User: The target is Elongin-B, with this sequence: MDVFLMVRRKNVTLFLDAKESTTVIELKKIIKGILKKNLDEILLYKDNQQIDETKTLGDVGYTSVTAKAQAPATIGLVFKQDDGTFEPLEITELSTPPDLPEVMKPQETAASHAQECN

The starting minibinder has this sequence: SSEEYRREQVRVHAQAVRALVRLNMLIFKFNEEPSPETRRKIERAKRRIMRLLRKYYVLSKKLGTPRPIIFLEFVYSQ

Folding the sequences together gives this model.
């Protein structure tokens, strides 16, 4: 069963697919190949909990029902720092694209009302 | 109808996600074995993604439903 994931760190997002049966260590191998890191330089998080690398994505709660292409699930990503410790998990909030040629309209329509204009 | 636009928005979003998955696979392949052919595929994939994101933006405007998608920072930072 396919699962679709956003692997996110700060302002970086990787979109990946995998299987519910894919182990976390296997996912790390894919991520390291894209980002040119070593396996020991990255950690993966679900919410604010480090994921057990021996478990499958399904075991940790990523299923084809909850991680769809139209609504991918998020995995947090942190890197090892130069001092040998891992950085704290930070994920930049996705900006809402302004619906915004009209928000930049010539008038002083309130910004909250402009968010509704499309 | 707005229901037709909503179904299309969902479809276009899924298409964009699949295109980004493919882009990451191509980047993985390029990092393993650089080639001009793989570079051309990467550039083609980026253009397709931009077209899908533009279509998604138009649909979101028609529906009045902003969606938080920041594909562009990753795609262009590569």
């Amino acid at each position: 069963m396919d699962v679709f994931l956003m692997v996110r760190r700060k302002n970086v997002t990787l979109f990946l697919d995998a299987k519910e049966s894919t182990t976390v260590i296997e996912l790390k191998k894919i991520i390291k190949g894209i980002l040119k890191k070593n396996l020991d330089e990255i950690l993966l998080y679900k919410d604010n909990q480090q994921i057990d690398e021996t478990k499958t994505l399904g075991d940790v709660g990523y299923t084809s029902v909850t991680a769809k292409a139209q609504a991918p699930a998020t995995i947090g990503l942190v890197f090892k720092q130069d001092d040998g410790t891992f950085e704290p998990l930070e994920i930049t909030e996705l900006s809402t694209p302004p619906d915004l040629p009209e928000v930049m309209k010539p008038q002083e329509t309130a910004a909250s009302h402009a968010q509704e204009c499309n | 109808s707005s229901e037709e636009y909503r179904r299309e928005q969902v479809r276009v979003h899924a298409q964009a996600v699949r295109a980004l998955v493919r882009l990451n696979m191509l980047i993985f392949k390029f990092n393993e074995e650089p080639s001009p052919e793989t570079r051309r595929k990467i550039e083609r994939a980026k253009r397709r993604i931009m077209r899908l994101l533009r279509k998604y933006y138009v649909l979101s405007k028609k529906l009045g439903t902003p969606r938080p998608i920041i594909f562009l920072e990753f795609v262009y930072s590569q």

All structures and outcomes here are computed predictions, and none has been confirmed by experiment.

What does the binder mutation Glu73→Ser do?

Model: Glu73, in the binder's third helix, only grazes target Asn11. The design ranks about level with the start, which remains the reference, meaning the best design so far. Ser73 has no steady partner on the target, and binder Phe74 loses its contact with target Val12. Neither lost contact seems to contribute much.

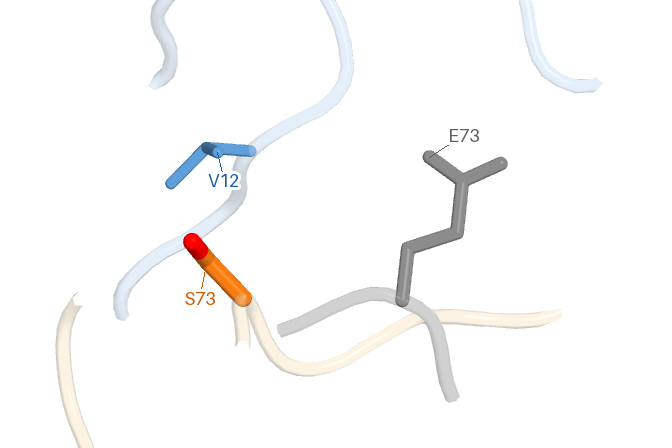
Glu73→Ser is shown near target Val12, with the old side chain in gray, the new one in orange and the target in blue. Dashes in these pictures mark polar contacts in a single prediction; a bond that most other predictions lack is treated as absent in the text.

User: What about Phe28→Tyr?

Model: Phe28, in the first helix, rests against target Ile30, Gly33 and Ile34. The ranking is essentially unchanged, so the reference stays. Tyrosine keeps the same partners, although binder Phe74 again loses target Val12. This nonpolar patch appears to accept either aromatic ring.

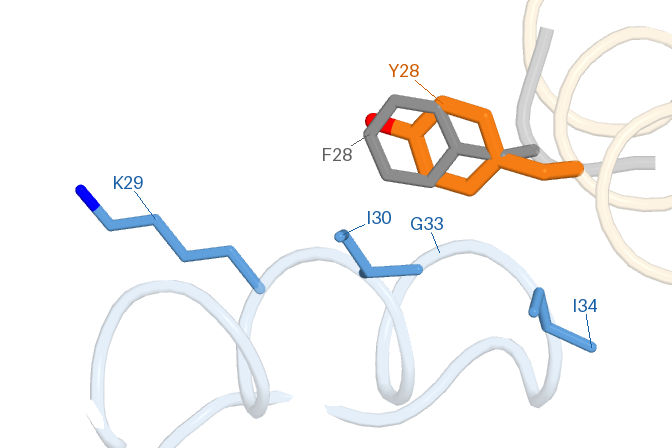
Phe28→Tyr is shown beside target Lys29, Ile30, Gly33 and Ile34.

User: How does Phe74→Ile fare?

Model: Phe74, in the third helix, lies along target Val12, Thr13 and Leu14. The mutation makes no appreciable difference to the ranking and is not kept. Ile74 only brushes target Thr13, while binder Pro68 gains contact with target Pro97. The ring may be dispensable, or the new contact may offset its loss.

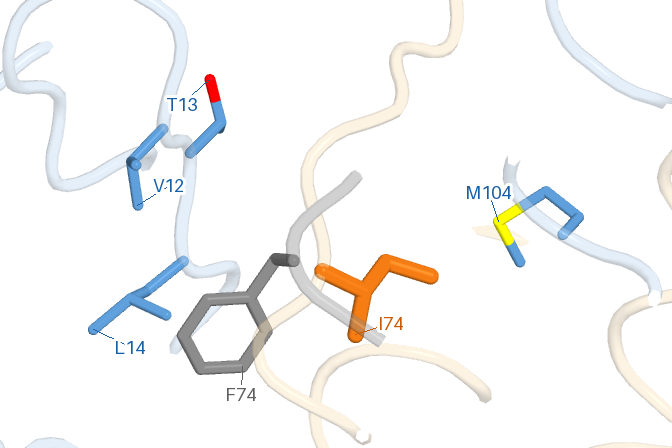
Phe74→Ile is shown with target Val12, Thr13, Leu14 and Met104.

User: And Val10→Arg/Tyr57→Phe?

Model: Val10, in the first helix, lightly touches target Gln70, and Tyr57, in the second, hydrogen bonds to the backbone of target Leu100. This design ranks lower than the reference. It cannot be placed reliably on the target, so its contacts are unknown. Losing the tyrosine hydroxyl could be responsible, as could adding a long, charged arginine.

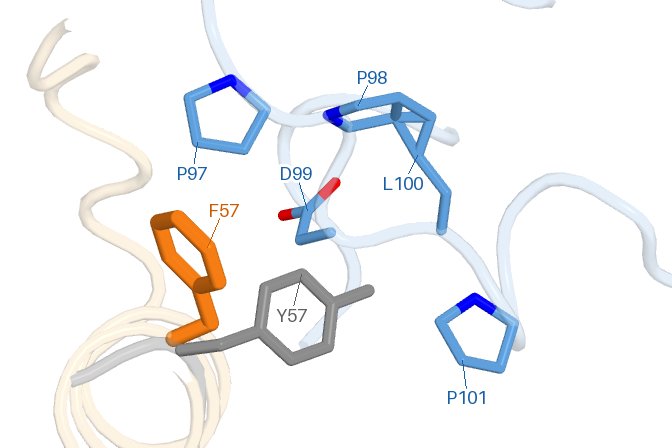
Tyr57→Phe is shown beside the target stretch from Pro97 to Pro101.

User: What happens with Asn24→Leu?

Model: Asn24, in the first helix, hydrogen bonds to the backbone of target Phe15. Leucine is predicted to destabilize the complex greatly, and no dependable binding arrangement emerges. Though similar in size, its side chain cannot form hydrogen bonds, so it probably leaves a backbone group on the target strand without a partner.

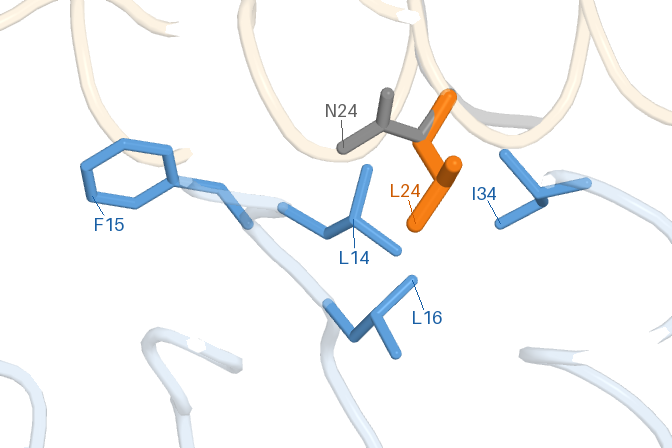
Asn24→Leu is shown with target Leu14, Phe15, Leu16 and Ile34.

User: What comes of His13→Tyr/Val17→Leu?

Model: Both sit in the first helix. His13 lies against target Gln70 and hydrogen bonds to its backbone, while Val17 nestles among target Phe15, Ala69 and Pro72. The pair ranks far lower, and the binder's position becomes uncertain. Both replacements are larger and may crowd a close fit, but their effects cannot be separated here.

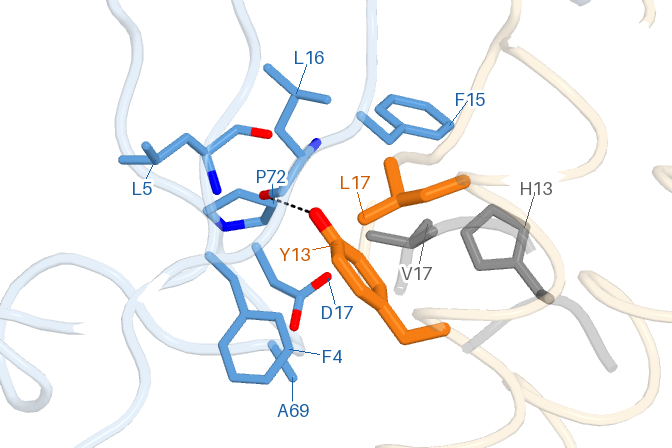
His13→Tyr/Val17→Leu is shown with target residues including Phe15, Ala69 and Pro72.

User: And His13→Phe by itself?

Model: This replaces the same histidine at target Gln70 while leaving binder Val17 alone. The design falls far below the reference, with no trustworthy placement. Phenylalanine has a ring but lacks histidine's nitrogens, which suggests that the backbone hydrogen bond or the smaller ring matters. Tyrosine would likely reproduce neither that geometry nor that size.

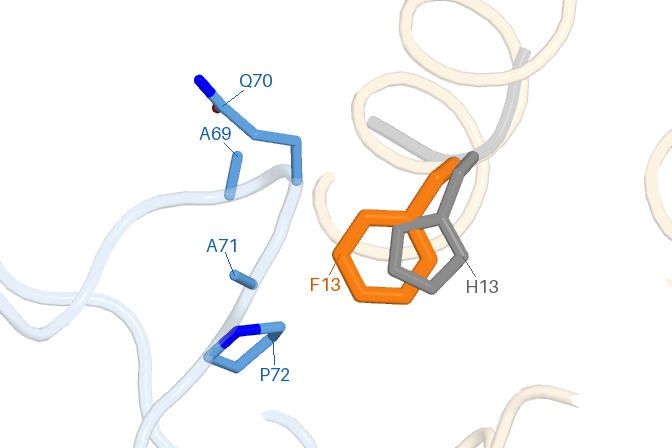
His13→Phe is shown beside target Ala69, Gln70, Ala71 and Pro72.

User: What does Ile69→Gln do?

Model: Ile69, in the third helix, has no consistent contact with the target. Glutamine is predicted to stabilize the complex greatly, and this design becomes the reference. Gln69 settles against target Leu94, binder Tyr76 gains target Pro101, and binder Phe74 loses target Val12. A flexible polar side chain may let this helix sit better against the target's long loop, though the contacts only partly explain so large a gain.

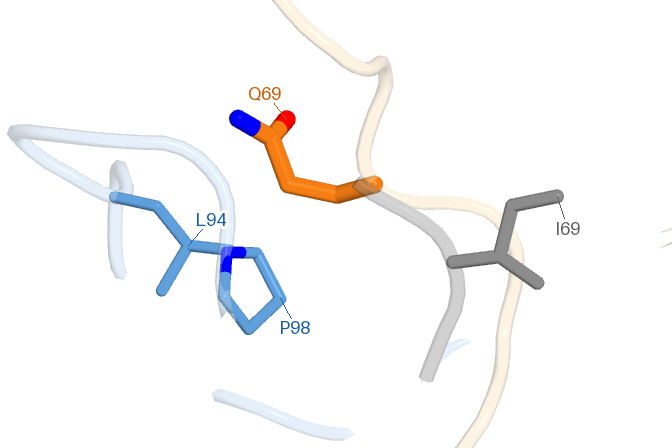
Ile69→Gln is shown with target Leu94 and Pro98.

User: How about Leu20→Gln/Arg67→Ile?

Model: Leu20, in the first helix, leans on target Phe15. Arg67, in the loop before the third helix, skims target Pro97 and Leu100. The design ranks far higher, so both mutations join Gln69 in the reference.

Gln20 still meets target Phe15, and Ile67 just reaches target Leu100 and Met104. Elsewhere, binder Ile70 gains target Met6 and binder Glu73 forms a salt bridge with target Arg8, while binder Asn24 loses a contact with target Ile34. The third helix may be better seated, but neither mutation can take the credit alone.

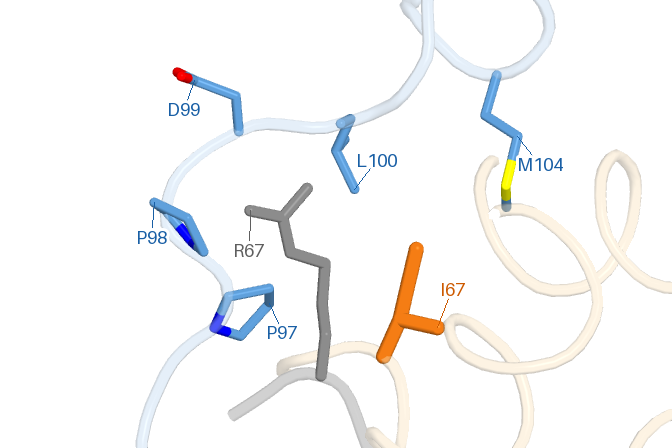
Arg67→Ile is shown with target residues including Pro97, Leu100 and Met104.

User: What is the effect of Val21→Tyr/Tyr76→Leu?

Model: Val21, in the first helix, sits over target Phe15, Leu16 and Asp17, and Tyr76, in the third, contacts target Pro101. Together the mutations are predicted to destabilize the complex severely. The binding geometry is unresolved. Tyrosine may be too bulky for valine's place against the strand, although the change at position 76 could also contribute.

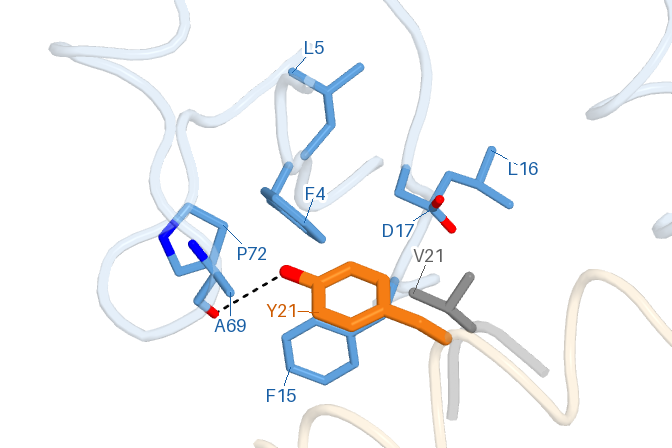
Val21→Tyr is shown with target residues including Phe4, Phe15, Leu16 and Asp17.

User: And Arg18→Lys/Ile67→Arg?

Model: Arg18, in the first helix, lies against target Phe4 and Ala69, while Ile67 has only glancing contact with target Leu100 and Met104. This combination ranks lower than the reference.

Lys18 keeps the same partners and Arg67 meets target Pro97, but the binder shifts. Its Val21, Met50 and Phe74 gain target Phe4, Met104 and Ile34, respectively. Its Ile70 and Leu72 lose target Met6 and Pro97, and the salt bridge to target Arg8 breaks. Arginine at 67 may unsettle the third helix, though the lysine cannot be ruled out.

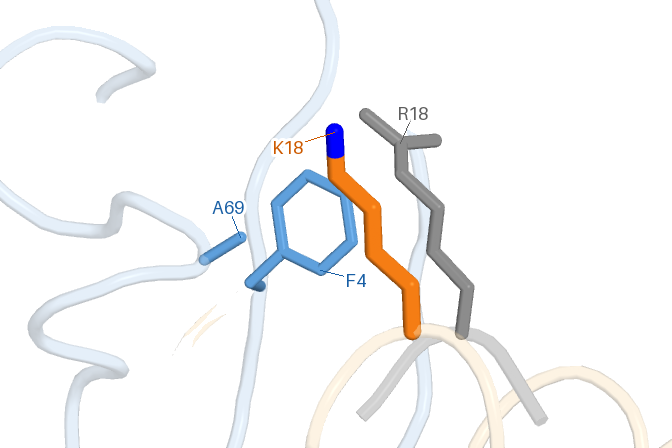
Arg18→Lys is shown beside target Phe4 and Ala69.

User: What about Phe28→Asp/Tyr57→Gln?

Model: Phe28 covers target Ile30, Gly33 and Ile34, and Tyr57 now rests on target Leu100 and Pro106. The design drops far down the ranking and has no reliable docking position. Burying a charged aspartate on a nonpolar patch is probably costly, and glutamine may cover the target loop less well than a ring does.

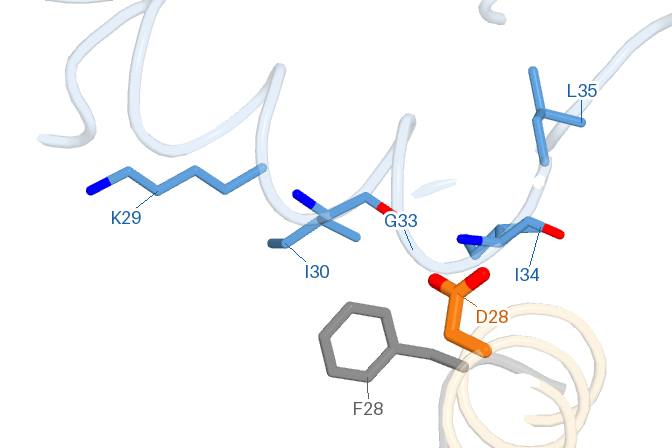
Phe28→Asp is shown with target residues including Ile30, Gly33 and Ile34.

User: How does Ile70→Pro/Tyr76→Lys compare?

Model: In the third helix, Ile70 contacts target Met6 and Phe15, and Tyr76 contacts target Pro101. The pair is predicted to stabilize the complex and is carried into the reference. Pro70 lies against target Thr13 and Phe15, Lys76 has no lasting target contact, and binder Phe71 gains target Phe15. Proline often suits a helix's first turn and may help position this one, but its effect is not isolated from the lysine's.

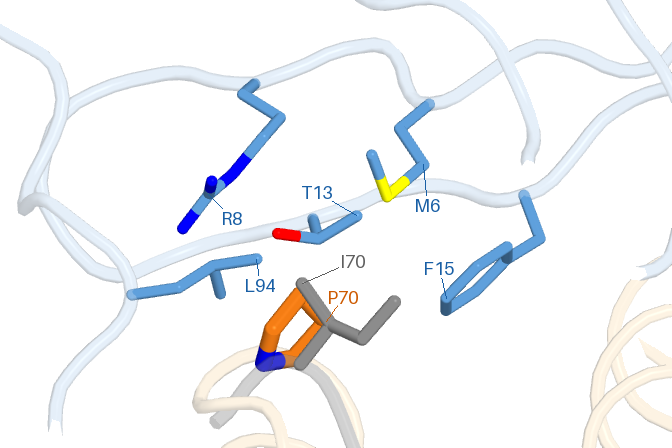
Ile70→Pro is shown with target Met6, Arg8, Thr13, Phe15 and Leu94.

User: What follows from Gln69→Asp/Pro70→Glu?

Model: Gln69 touches target Leu94, and Pro70 touches target Thr13 and Phe15. The result is roughly a tie, leaving the reference in place. Both new residues keep those contacts, with Asp69 adding a hydrogen bond to the backbone of target Leu94 and Glu70 reaching target Met6. Acidic residues also suit the start of a helix, which may explain why proline is replaceable.

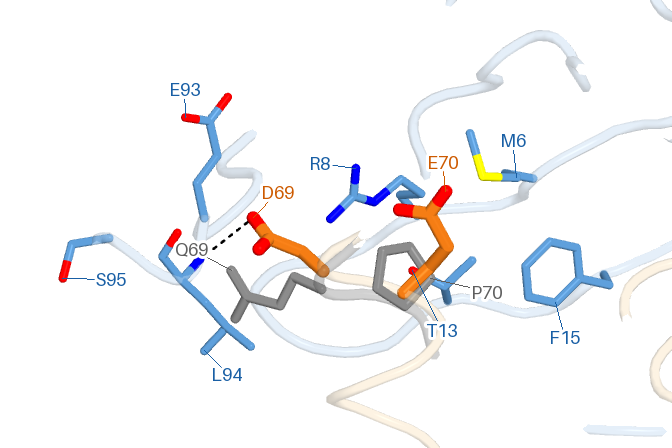
Gln69→Asp/Pro70→Glu is shown with target residues including Met6, Thr13, Phe15 and Leu94.

User: And Pro66→Ala/Gln69→Asp?

Model: Pro66, in the binder's loop, grazes target Ser95, Thr96 and Pro97, while Gln69 rests on target Leu94. The ranking hardly moves, and neither mutation is kept. Ala66 has no steady target partner, and Asp69 again contacts target Leu94 and bonds to its backbone. Binder Pro70 gains target Arg8, and binder Leu72 gains target Leu94. These extra contacts bring no clear predicted benefit.

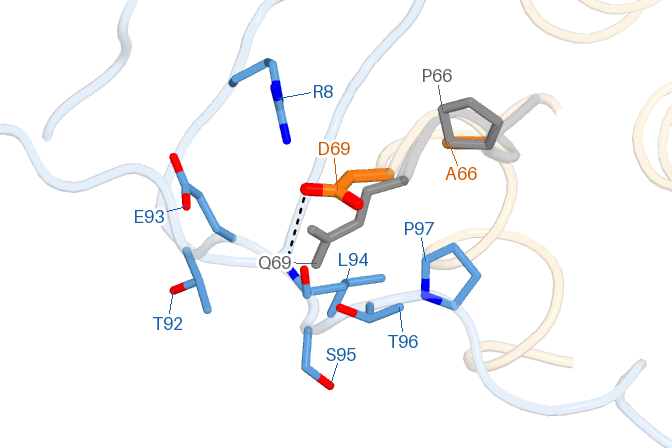
Pro66→Ala/Gln69→Asp is shown with target Arg8 and the stretch from Thr92 to Pro97.

User: What does Glu73→Arg do?

Model: Glu73 now forms a salt bridge with target Arg8, touches target Asn11 and Val12, and hydrogen bonds to the backbone and side chain of target Thr13. The design ranks about the same, so the reference holds. The binder shifts, and Arg73 retains only target Asn11. The contacts do not explain this tolerance, but it suggests that the polar network is not essential.

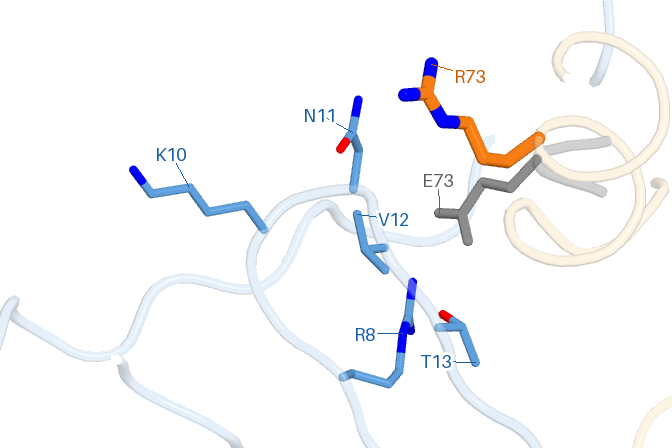
Glu73→Arg is shown with target Arg8, Lys10, Asn11, Val12 and Thr13.

User: How about Leu53→Pro/Val58→Ser?

Model: Both are in the second helix, where Leu53 just brushes target Met104 and Val58 has no regular target contact. A large destabilization of the complex is predicted. Neither new residue engages the target steadily, and the binder moves. Its Pro70 loses target Phe15, and its Glu73 loses the salt bridge to target Arg8 and the bond to the backbone of target Thr13. A mid-helix proline may distort the fold, and serine may weaken its internal packing.

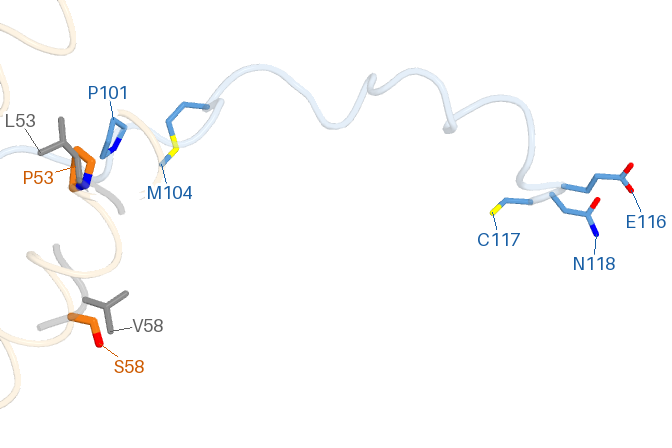
Leu53→Pro/Val58→Ser is shown with target residues including Pro101 and Met104.

User: What happens with Phe28→Met/Asn31→Thr?

Model: Phe28 sits on target Ile30, Gly33 and Ile34. Asn31, a turn along the first helix, hydrogen bonds to the backbones of target Gly33 and Ile34 and touches target Lys36. The design ranks far lower, with no convincing placement. Methionine lacks the flat ring, and threonine may be too short to make the amide's bonds, so either or both could be responsible.

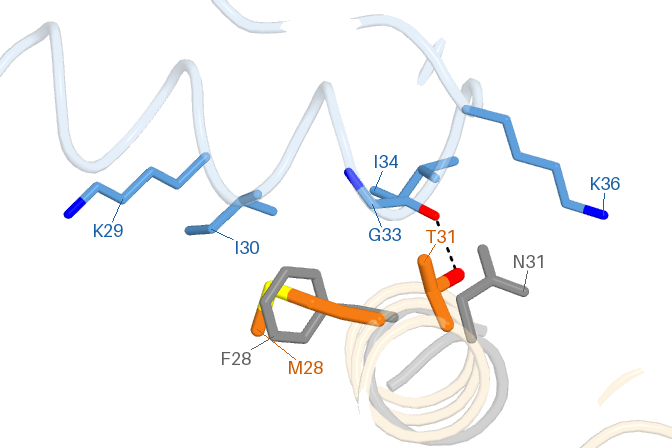
Phe28→Met/Asn31→Thr is shown with target Lys29, Ile30, Gly33, Ile34 and Lys36.

User: Which design ranks best overall, and what does this target want from a binder?

Model: The best carries Leu20→Gln/Arg67→Ile/Ile69→Gln/Ile70→Pro/Tyr76→Lys. It ranks far above the start, and its interface is predicted with confidence.

Its sequence is: SSEEYRREQVRVHAQAVRAQVRLNMLIFKFNEEPSPETRRKIERAKRRIMRLLRKYYVLSKKLGTPIPQPFLEFVKSQ

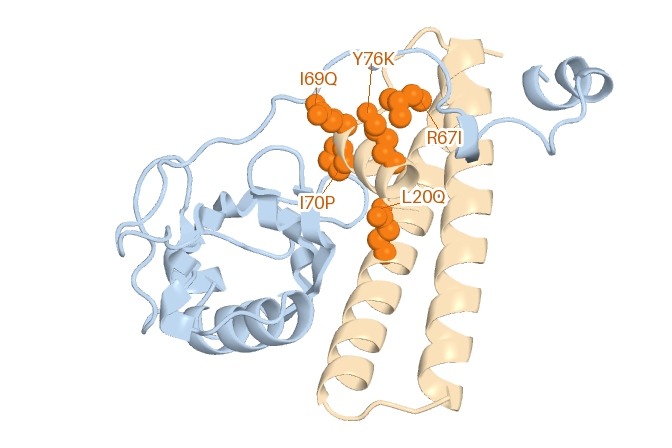
The whole complex is shown with the target in pale blue, the binder in pale orange and the side chains that differ from the start as orange spheres.

The predictions favor a first helix that hydrogen bonds to the target's backbone, with binder His13 at target Gln70, binder Asn24 at target Phe15, and binder Asn31 at target Gly33 and Ile34. Single mutations support the first two, while the evidence for Asn31 comes from a pair. They also favor an aromatic ring at binder position 28, over target Ile30 and Ile34. Compact valines at 17 and 21 and a tyrosine at 57 appear preferable, though these too are changed only in pairs.

The third helix does best when it spans the target strand around Thr13 and Phe15 and the target stretch from Leu94 to Met104. Glutamine at binder position 69 is strongly favored over isoleucine, and designs with aspartate there rank similarly. Binder Gln20 with Ile67, and Pro70 with Lys76, are favored as pairs, while positions 66, 73 and 74 tolerate the replacements tried.

The predictions argue against nonpolar replacements at binder positions 13 and 24. Less directly, they disfavor extra bulk at 17 and 21, a charge at 28 and proline in the middle of the second helix.